# Nanobody mutations against a Tolypothrix single-stranded DNA-binding protein

The target is a single-stranded DNA-binding protein from Tolypothrix sp. NIES-4075, or possibly one domain of it.

Target sequence: MNYINKVMLVGRCGQEPDLKYFESGAVKGSMSIAVRLPYRSEQALWFDLVAWGNQAVVIGNYVRKGTQIAITGEFGFDRYMHHLYYFQQI

The site comprises a helix with neighbouring strands and loops, and the binder is a 116-residue nanobody.

Starting nanobody sequence: QVQLVESGGGLVQPRGSLRLSCAASGFTSSILRMSWYRQAPGKEREMVSTILIVRGSTNYSDSVKGRFTISRDNAKNTVYLHMNSLKPEDTAVYYCNALLYGSSPWGQGTQVTVSS

Co-folded model of the target and the binder:
Amino acid sequence: MNYINKVMLVGRCGQEPDLKYFESGAVKGSMSIAVRLPYRSEQALWFDLVAWGNQAVVIGNYVRKGTQIAITGEFGFDRYMHHLYYFQQI
Amino acid sequence: QVQLVESGGGLVQPRGSLRLSCAASGFTSSILRMSWYRQAPGKEREMVSTILIVRGSTNYSDSVKGRFTISRDNAKNTVYLHMNSLKPEDTAVYYCNALLYGSSPWGQGTQVTVSS
Repeated sequence: MNYINKVMLVGRCGQEPDLKYFESGAVKGSMSIAVRLPYRSEQALWFDLVAWGNQAVVIGNYVRKGTQIAITGEFGFDRYMHHLYYFQQI
Repeated sequence: QVQLVESGGGLVQPRGSLRLSCAASGFTSSILRMSWYRQAPGKEREMVSTILIVRGSTNYSDSVKGRFTISRDNAKNTVYLHMNSLKPEDTAVYYCNALLYGSSPWGQGTQVTVSS
């Protein structure tokens, strides 16, 4: 069974990224980005991003509040998140 | 070829202190993260401490918080684990692990034994 789940966004980090370290050695990186609408420059869409492993470490090292980033990821869903599980810098 | 060389292990009395070192060499890309893991006989390897090399942020497992400190010397490409208030439960082989772009090498390990 094949499917396509790909999202590409450019936005600015809203808050300092949060990194969580697990006993297994897994690393989870969480952040949000604001994506500006082309016709409504006063408004932004907010996306919650989650990255794991190497990508989480890259986020922790280089991404700060206000950093502009481009991401490629997959849309995920839970009750409070409508968003990407995957950070990839372009 | 990236190499990690651990040192500083040994036999120590309870409540004693020890400093482990992990020196990195032979890398062609930036080191992003250095971590210490440990493995006691019959147990799975577990994370002890980690440091993000660029940002300098540190993290510790709950079992070592307040007793162990990870630090770095970027000029020497070396990371240290300062272990204080050692307990017999800290007895293990301690491994250094690095994260680089494209690889995640391990050191050979150094034995730490805390006498019972």

Numbering is sequential along each chain, without antibody-specific conventions. The target's helix presents N54, V57, V58, G60, N61 and Y62, its strands L19, Y21, G25 and V27, and its loops E16, G53, V63 and R64. All structures and binding changes here are computed, and none has been checked by experiment. Each step mutates the parent sequence, meaning the best nanobody so far, and is compared with it.

## 1. V54T and R55Y

With V54T and R55Y in CDR2, the modelled interface deteriorates sharply. In the parent, V54 rests against target N61 and Y62, while R55 forms a salt bridge with target E16 and hydrogen-bonds to the backbone of G60 and V63. The variant cannot be placed reliably. Tyrosine's lack of charge may be responsible, although the more polar threonine could contribute.

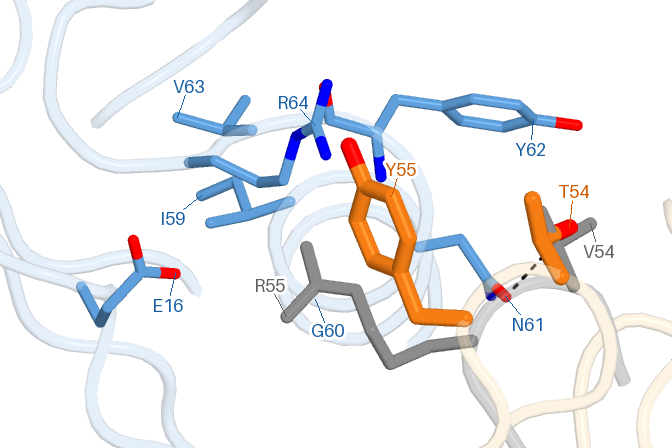
R55Y and V54T near target E16, N61 and Y62, with old side chains gray, new ones orange and target residues blue. Each close-up shows one of several predicted models, with close polar atoms joined by dashes; the text follows the consensus of the predictions, so the two can differ.

## 2. V54F, N59R and L99K

Combining V54F, framework-adjacent CDR2 mutation N59R and CDR3 mutation L99K is expected to hurt greatly. The parent's N59 lies against target Y21, and its L99 against target N54 and V57. No dependable pose remains. Phenylalanine may crowd the helix and the added charges may suit these uncharged patches poorly, but the effects cannot be separated.

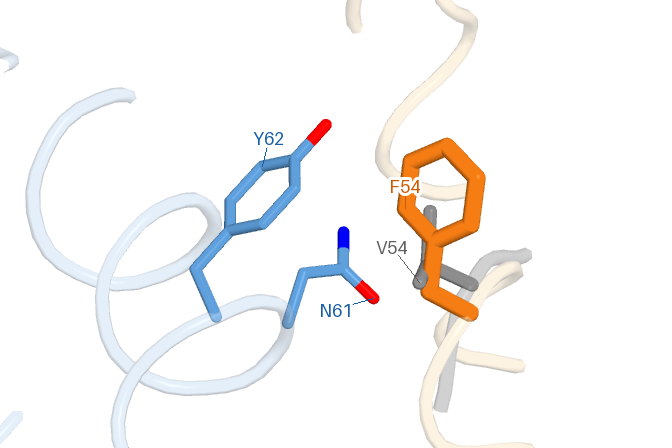
V54F beside target N61 and Y62.

## 3. V54T and Y101R

The modelled interface deteriorates when V54T is paired with Y101R, and the variant's position is uncertain. Arginine replaces a CDR3 ring that touches the nonpolar target V58, while threonine puts a hydroxyl near target Y62. Either could weaken a hydrophobic contact.

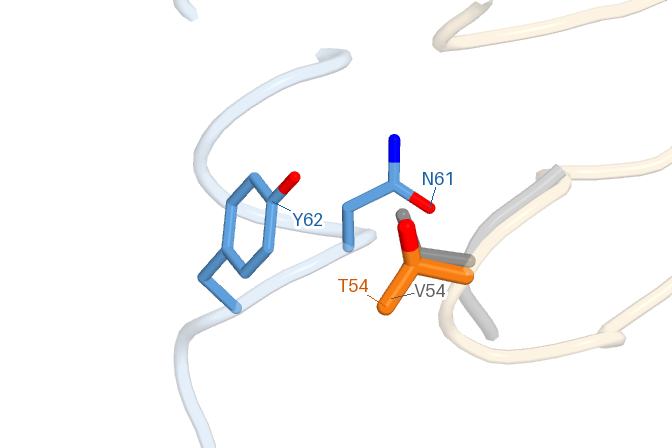
V54T next to target N61 and Y62.

## 4. L32Y, I53Y and R55D

L32Y, I53Y and R55D are together expected to hurt substantially. In the parent, the backbone of CDR1 residue L32 hydrogen-bonds to target N61, which I53 only grazes. No convincing complex emerges. Aspartate would turn the attraction to target E16 into repulsion, a plausible cause, though both tyrosines also add bulk.

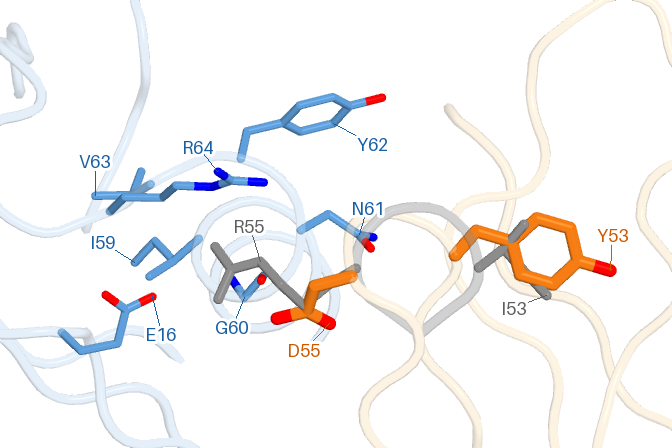
R55D and I53Y laid onto the parent's pose, near target E16, N61 and R64.

## 5. L52S, V54N and R55Q

Introducing L52S, V54N and R55Q makes the modelled interface deteriorate severely. The parent's L52 covers target G60, where the absence of a side chain leaves room to approach the helix closely. The variant has no reliable placement, perhaps because CDR2 gives up nonpolar surface and its positive charge at once.

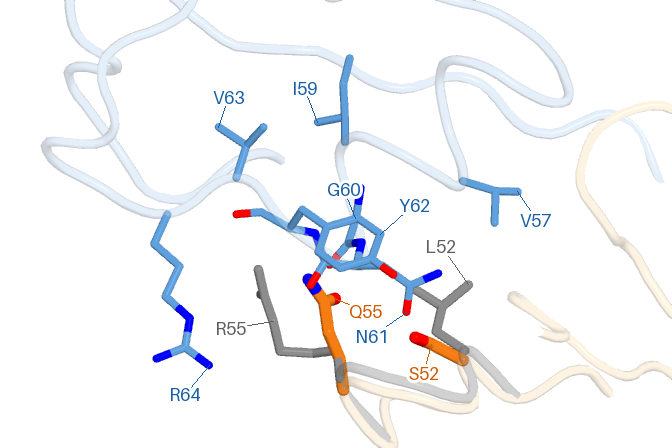
R55Q and L52S superimposed on the parent's pose, by target G60, N61 and V63.

## 6. L52Y and Y101Q

L52Y with Y101Q is expected to hurt badly, and the pose is unresolved. Tyrosine may be too large for the space leucine occupies over target G60. Glutamine also removes the ring beside target V58, so neither mutation can be singled out.

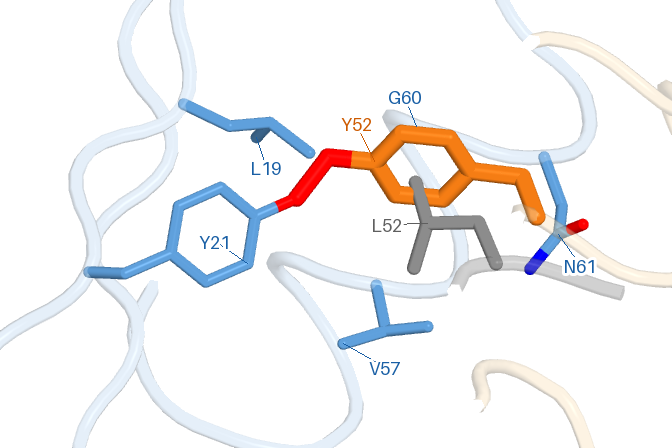
L52Y among target L19, Y21 and G60.

## 7. L32E and R55L

A large deterioration of the modelled interface follows L32E and R55L. Leucine can neither pair with target E16 nor donate arginine's side-chain hydrogen bonds, and glutamate brings a charge close to the target helix. Either might explain why no credible pose is found.

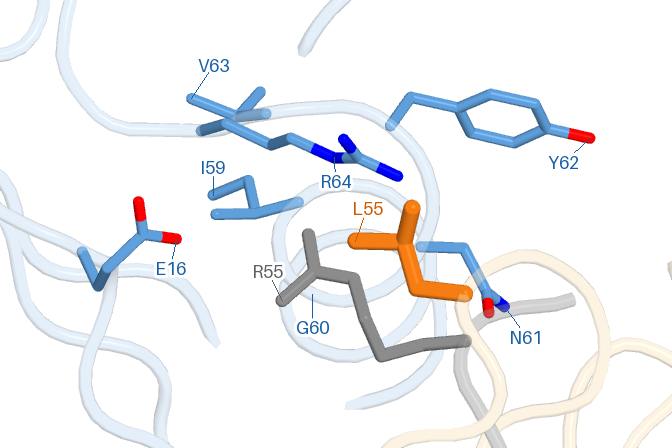
R55L facing target E16, G60 and V63.

## 8. L32W, I53S and R55L

The combination of L32W, I53S and R55L is expected to hurt heavily, again without a trustworthy complex. Tryptophan adds bulk near target N61, and serine shrinks a peripheral side chain. Losing the salt bridge to target E16 is a possible cause shared with step 7.

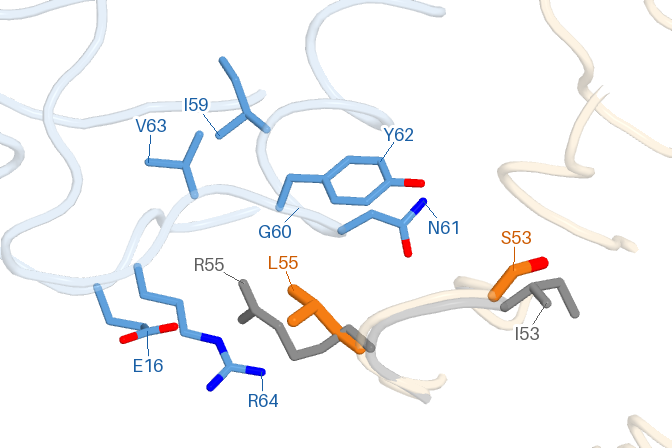
R55L and I53S placed on the parent's pose, near target E16 and N61.

## 9. I53V

I53V leaves the modelled interface essentially unchanged. Both side chains merely brush target N61, so the missing methyl group probably contributes little. The parent keeps I53.

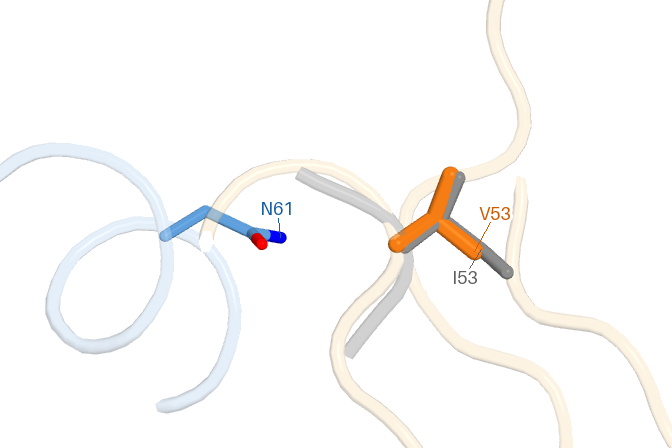
I53V alongside target N61.

## 10. R55K

R55K is expected neither to help nor to hurt. Lysine retains the salt bridge with target E16 and the main-chain hydrogen bond to N61. It loses the bonds to the backbone of target G60 and V63, but also avoids the nearby like charge of target R64. These effects may cancel, or the salt bridge may be what matters most. R55 stays.

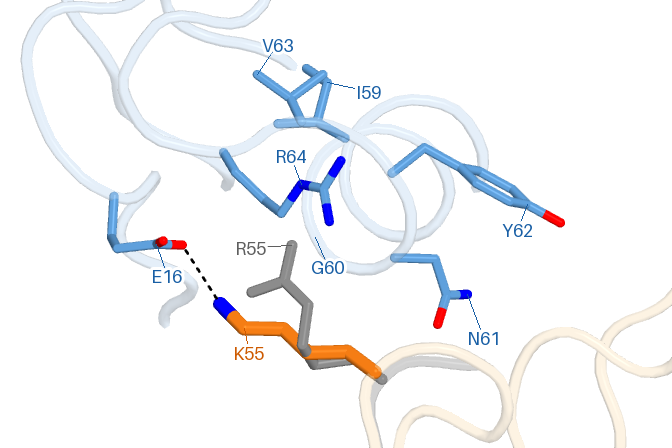
R55K with target E16, G60, V63 and R64.

## 11. L99M and Y101N

With L99M and Y101N in CDR3, the modelled interface improves. Methionine keeps leucine's contacts with target N54 and V57 and also reaches G53, perhaps because its unbranched chain follows the start of the helix more easily. Asparagine gives up tyrosine's contact with target V58 and only skims N54. Their individual contributions are unknown, and both enter the parent sequence.

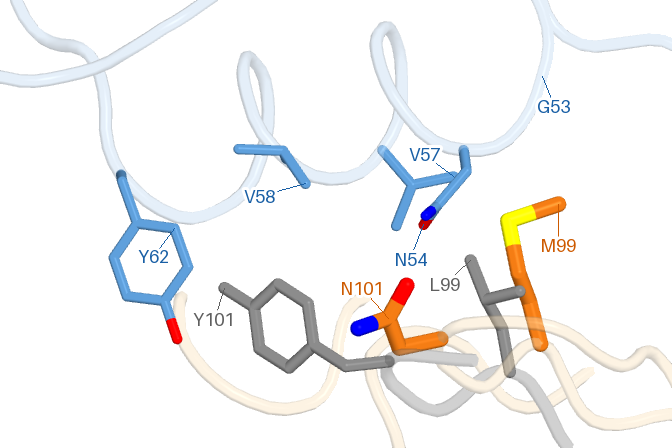
L99M and Y101N near target G53, N54, V57 and V58.

## 12. S29P

The CDR1 mutation S29P makes no appreciable difference to the modelled interface. Neither residue contacts the target consistently. Elsewhere, binder L32 gains contact with target Y62, binder M47 forms a main-chain hydrogen bond with target E23, and binder M99 loses target G53. The mutation is not retained.

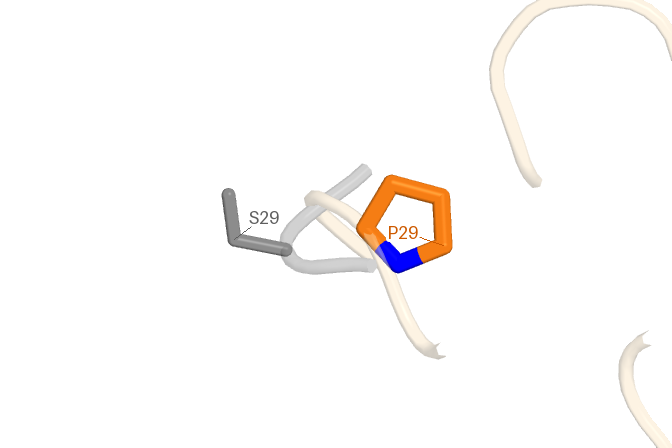
S29P, with no target residue close enough to be drawn.

## 13. L32Y, R33W and T50F

Together, L32Y, R33W and T50F are expected to hurt. Y32 trades leucine's contact with target V57 for V58, N61 and Y62, keeping its backbone hydrogen bond. W33 adds target V27 to arginine's contact with V57, and F50, like threonine, meets target Y21. However, binder Y37 and N59 lose target G25 and Y21, respectively, while binder I53 gains a backbone hydrogen bond to N61. The rings may push the nanobody off the strands, though the contacts alone do not settle the cause.

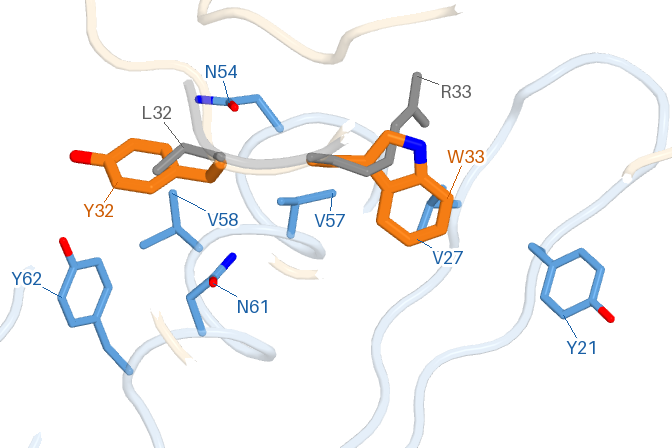
L32Y and R33W against target V27, V57, V58, N61 and Y62.

## 14. L32F, L52R and V54S

The modelled interface deteriorates markedly with L32F, L52R and V54S, and no firm pose is obtained. In the current parent, L52 contacts target L19 as well as G60, a nonpolar setting that probably suits arginine poorly. The larger ring at 32 and the hydroxyl at 54 may add to the loss.

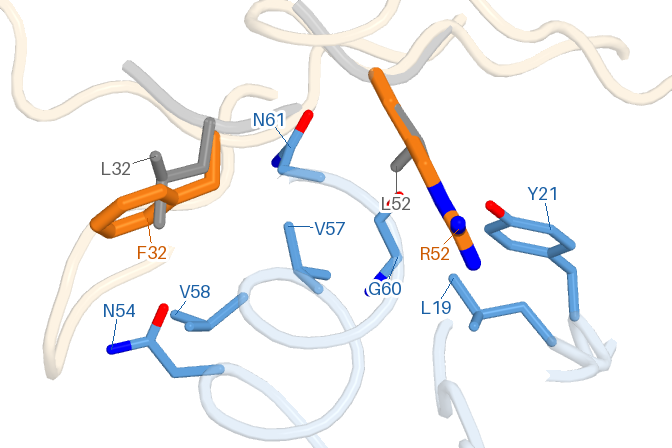
L52R and L32F overlaid on the parent's pose, near target L19, V57 and G60.

## 15. L52N

L52N alone is expected to hurt greatly, leaving the nanobody without a reliable position. Asparagine is close to leucine in size but polar, so hydrophobic contact with target L19 and G60 appears important. This may also account for part of the losses in steps 5 and 14.

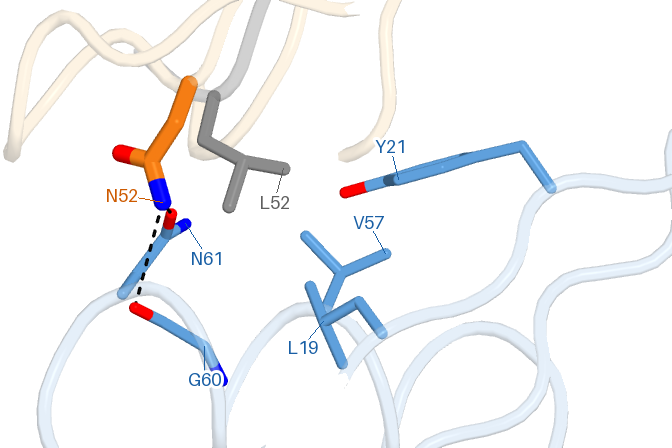
L52N between target L19 and G60.

## 16. L52I and V54Q

After L52I and V54Q, the modelled interface deteriorates steeply and the pose is indeterminate. Isoleucine stays hydrophobic but branches nearer the backbone, which may spoil the fit over target G60. Alternatively, the longer, polar glutamine may fit poorly against target N61 and Y62.

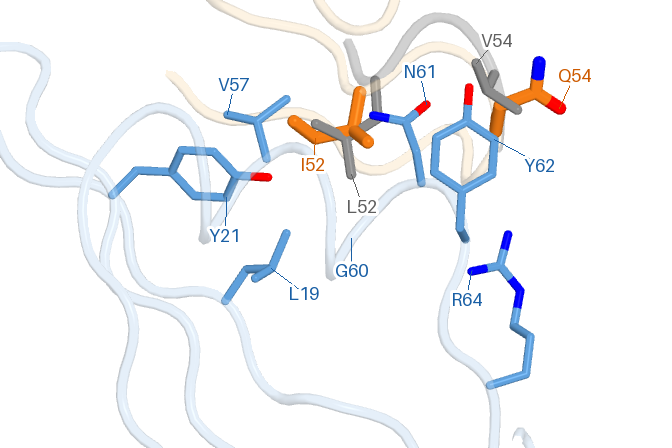
L52I and V54Q by target L19, G60, N61 and Y62.

## 17. M99T

M99T is expected to help. Threonine only lightly touches target N54 and V57 and loses methionine's contact with G53, so local packing does not explain the gain. Binder R33 now meets target Y21 and hydrogen-bonds to the backbone of G25, binder L32 reaches target Y62, and binder L52 leaves target L19. The smaller residue may let the nanobody settle differently. T99 joins the parent sequence.

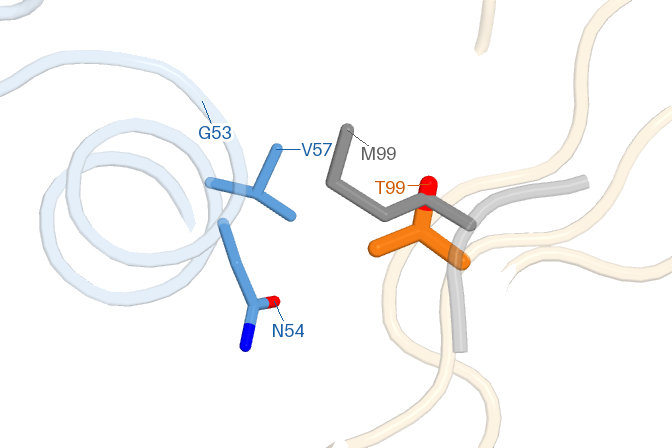
M99T beside target G53, N54 and V57.

## 18. R33M, V54A and T99M

R33M, V54A and the reversion T99M together improve the modelled interface. M33 gives up arginine's contacts with target Y21 and G25 and lies against V27 and V57, nonpolar partners that suit methionine. A54 preserves valine's contacts with target N61 and Y62, including the backbone hydrogen bond, and M99 again covers target G53, N54 and V57.

Binder L32 shifts from target Y62 to V58, L52 regains target L19, and the L100 backbone hydrogen-bonds to target N54. The framework contacts of Y37 and M47 with target G25 and E23 disappear. Because the step 11 design already has M99, the advance over it points to R33M, V54A or both. All three mutations are kept.

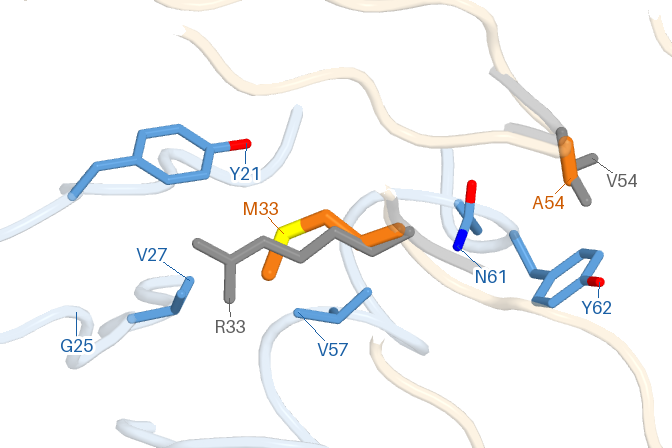
R33M and V54A with target V27, V57, N61 and Y62.

## The final design and what the target favors

The best design is that of step 18, which differs from the start by R33M, V54A, L99M and Y101N. Its modelled interface is greatly improved over the starting one, though predicted with only moderate confidence.

Final nanobody sequence: QVQLVESGGGLVQPRGSLRLSCAASGFTSSILMMSWYRQAPGKEREMVSTILIARGSTNYSDSVKGRFTISRDNAKNTVYLHMNSLKPEDTAVYYCNAMLNGSSPWGQGTQVTVSS

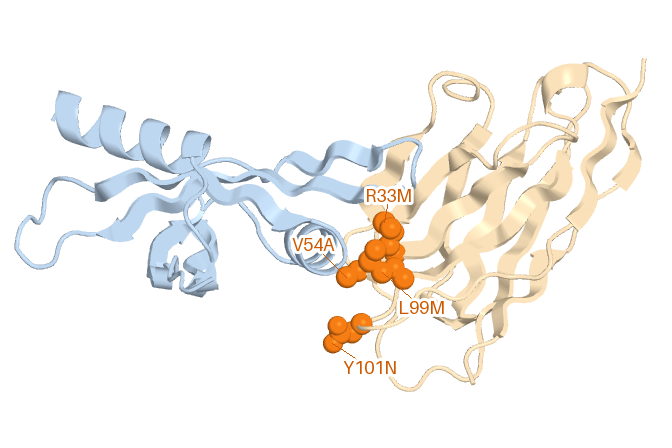
The final complex, with the target pale blue, the nanobody pale orange and side chains that differ from the start as orange spheres.

The predictions favor a binder that follows the target helix, with the backbones of binder residues 32, 54 and 55 hydrogen-bonded to target N61 and that of L100 to target N54. They favor leucine at 52, over target L19 and G60, and arginine or lysine at 55, opposite target E16. The best combination has a small nonpolar residue at 54 and flexible methionines at 33 and 99 around target V57, although threonine also serves at 99. Binder L32 covers target V58, while T50 and N59 meet target Y21. Positions 29 and 53 tolerate the single changes tried, and an aromatic residue at 101 is dispensable.

The clearest thing to avoid is a polar replacement such as asparagine at 52. On weaker evidence, drawn from combined mutations, the predictions also disfavor losing the positive charge at 55, placing polar or bulky residues at 54, and introducing aromatic rings at 32.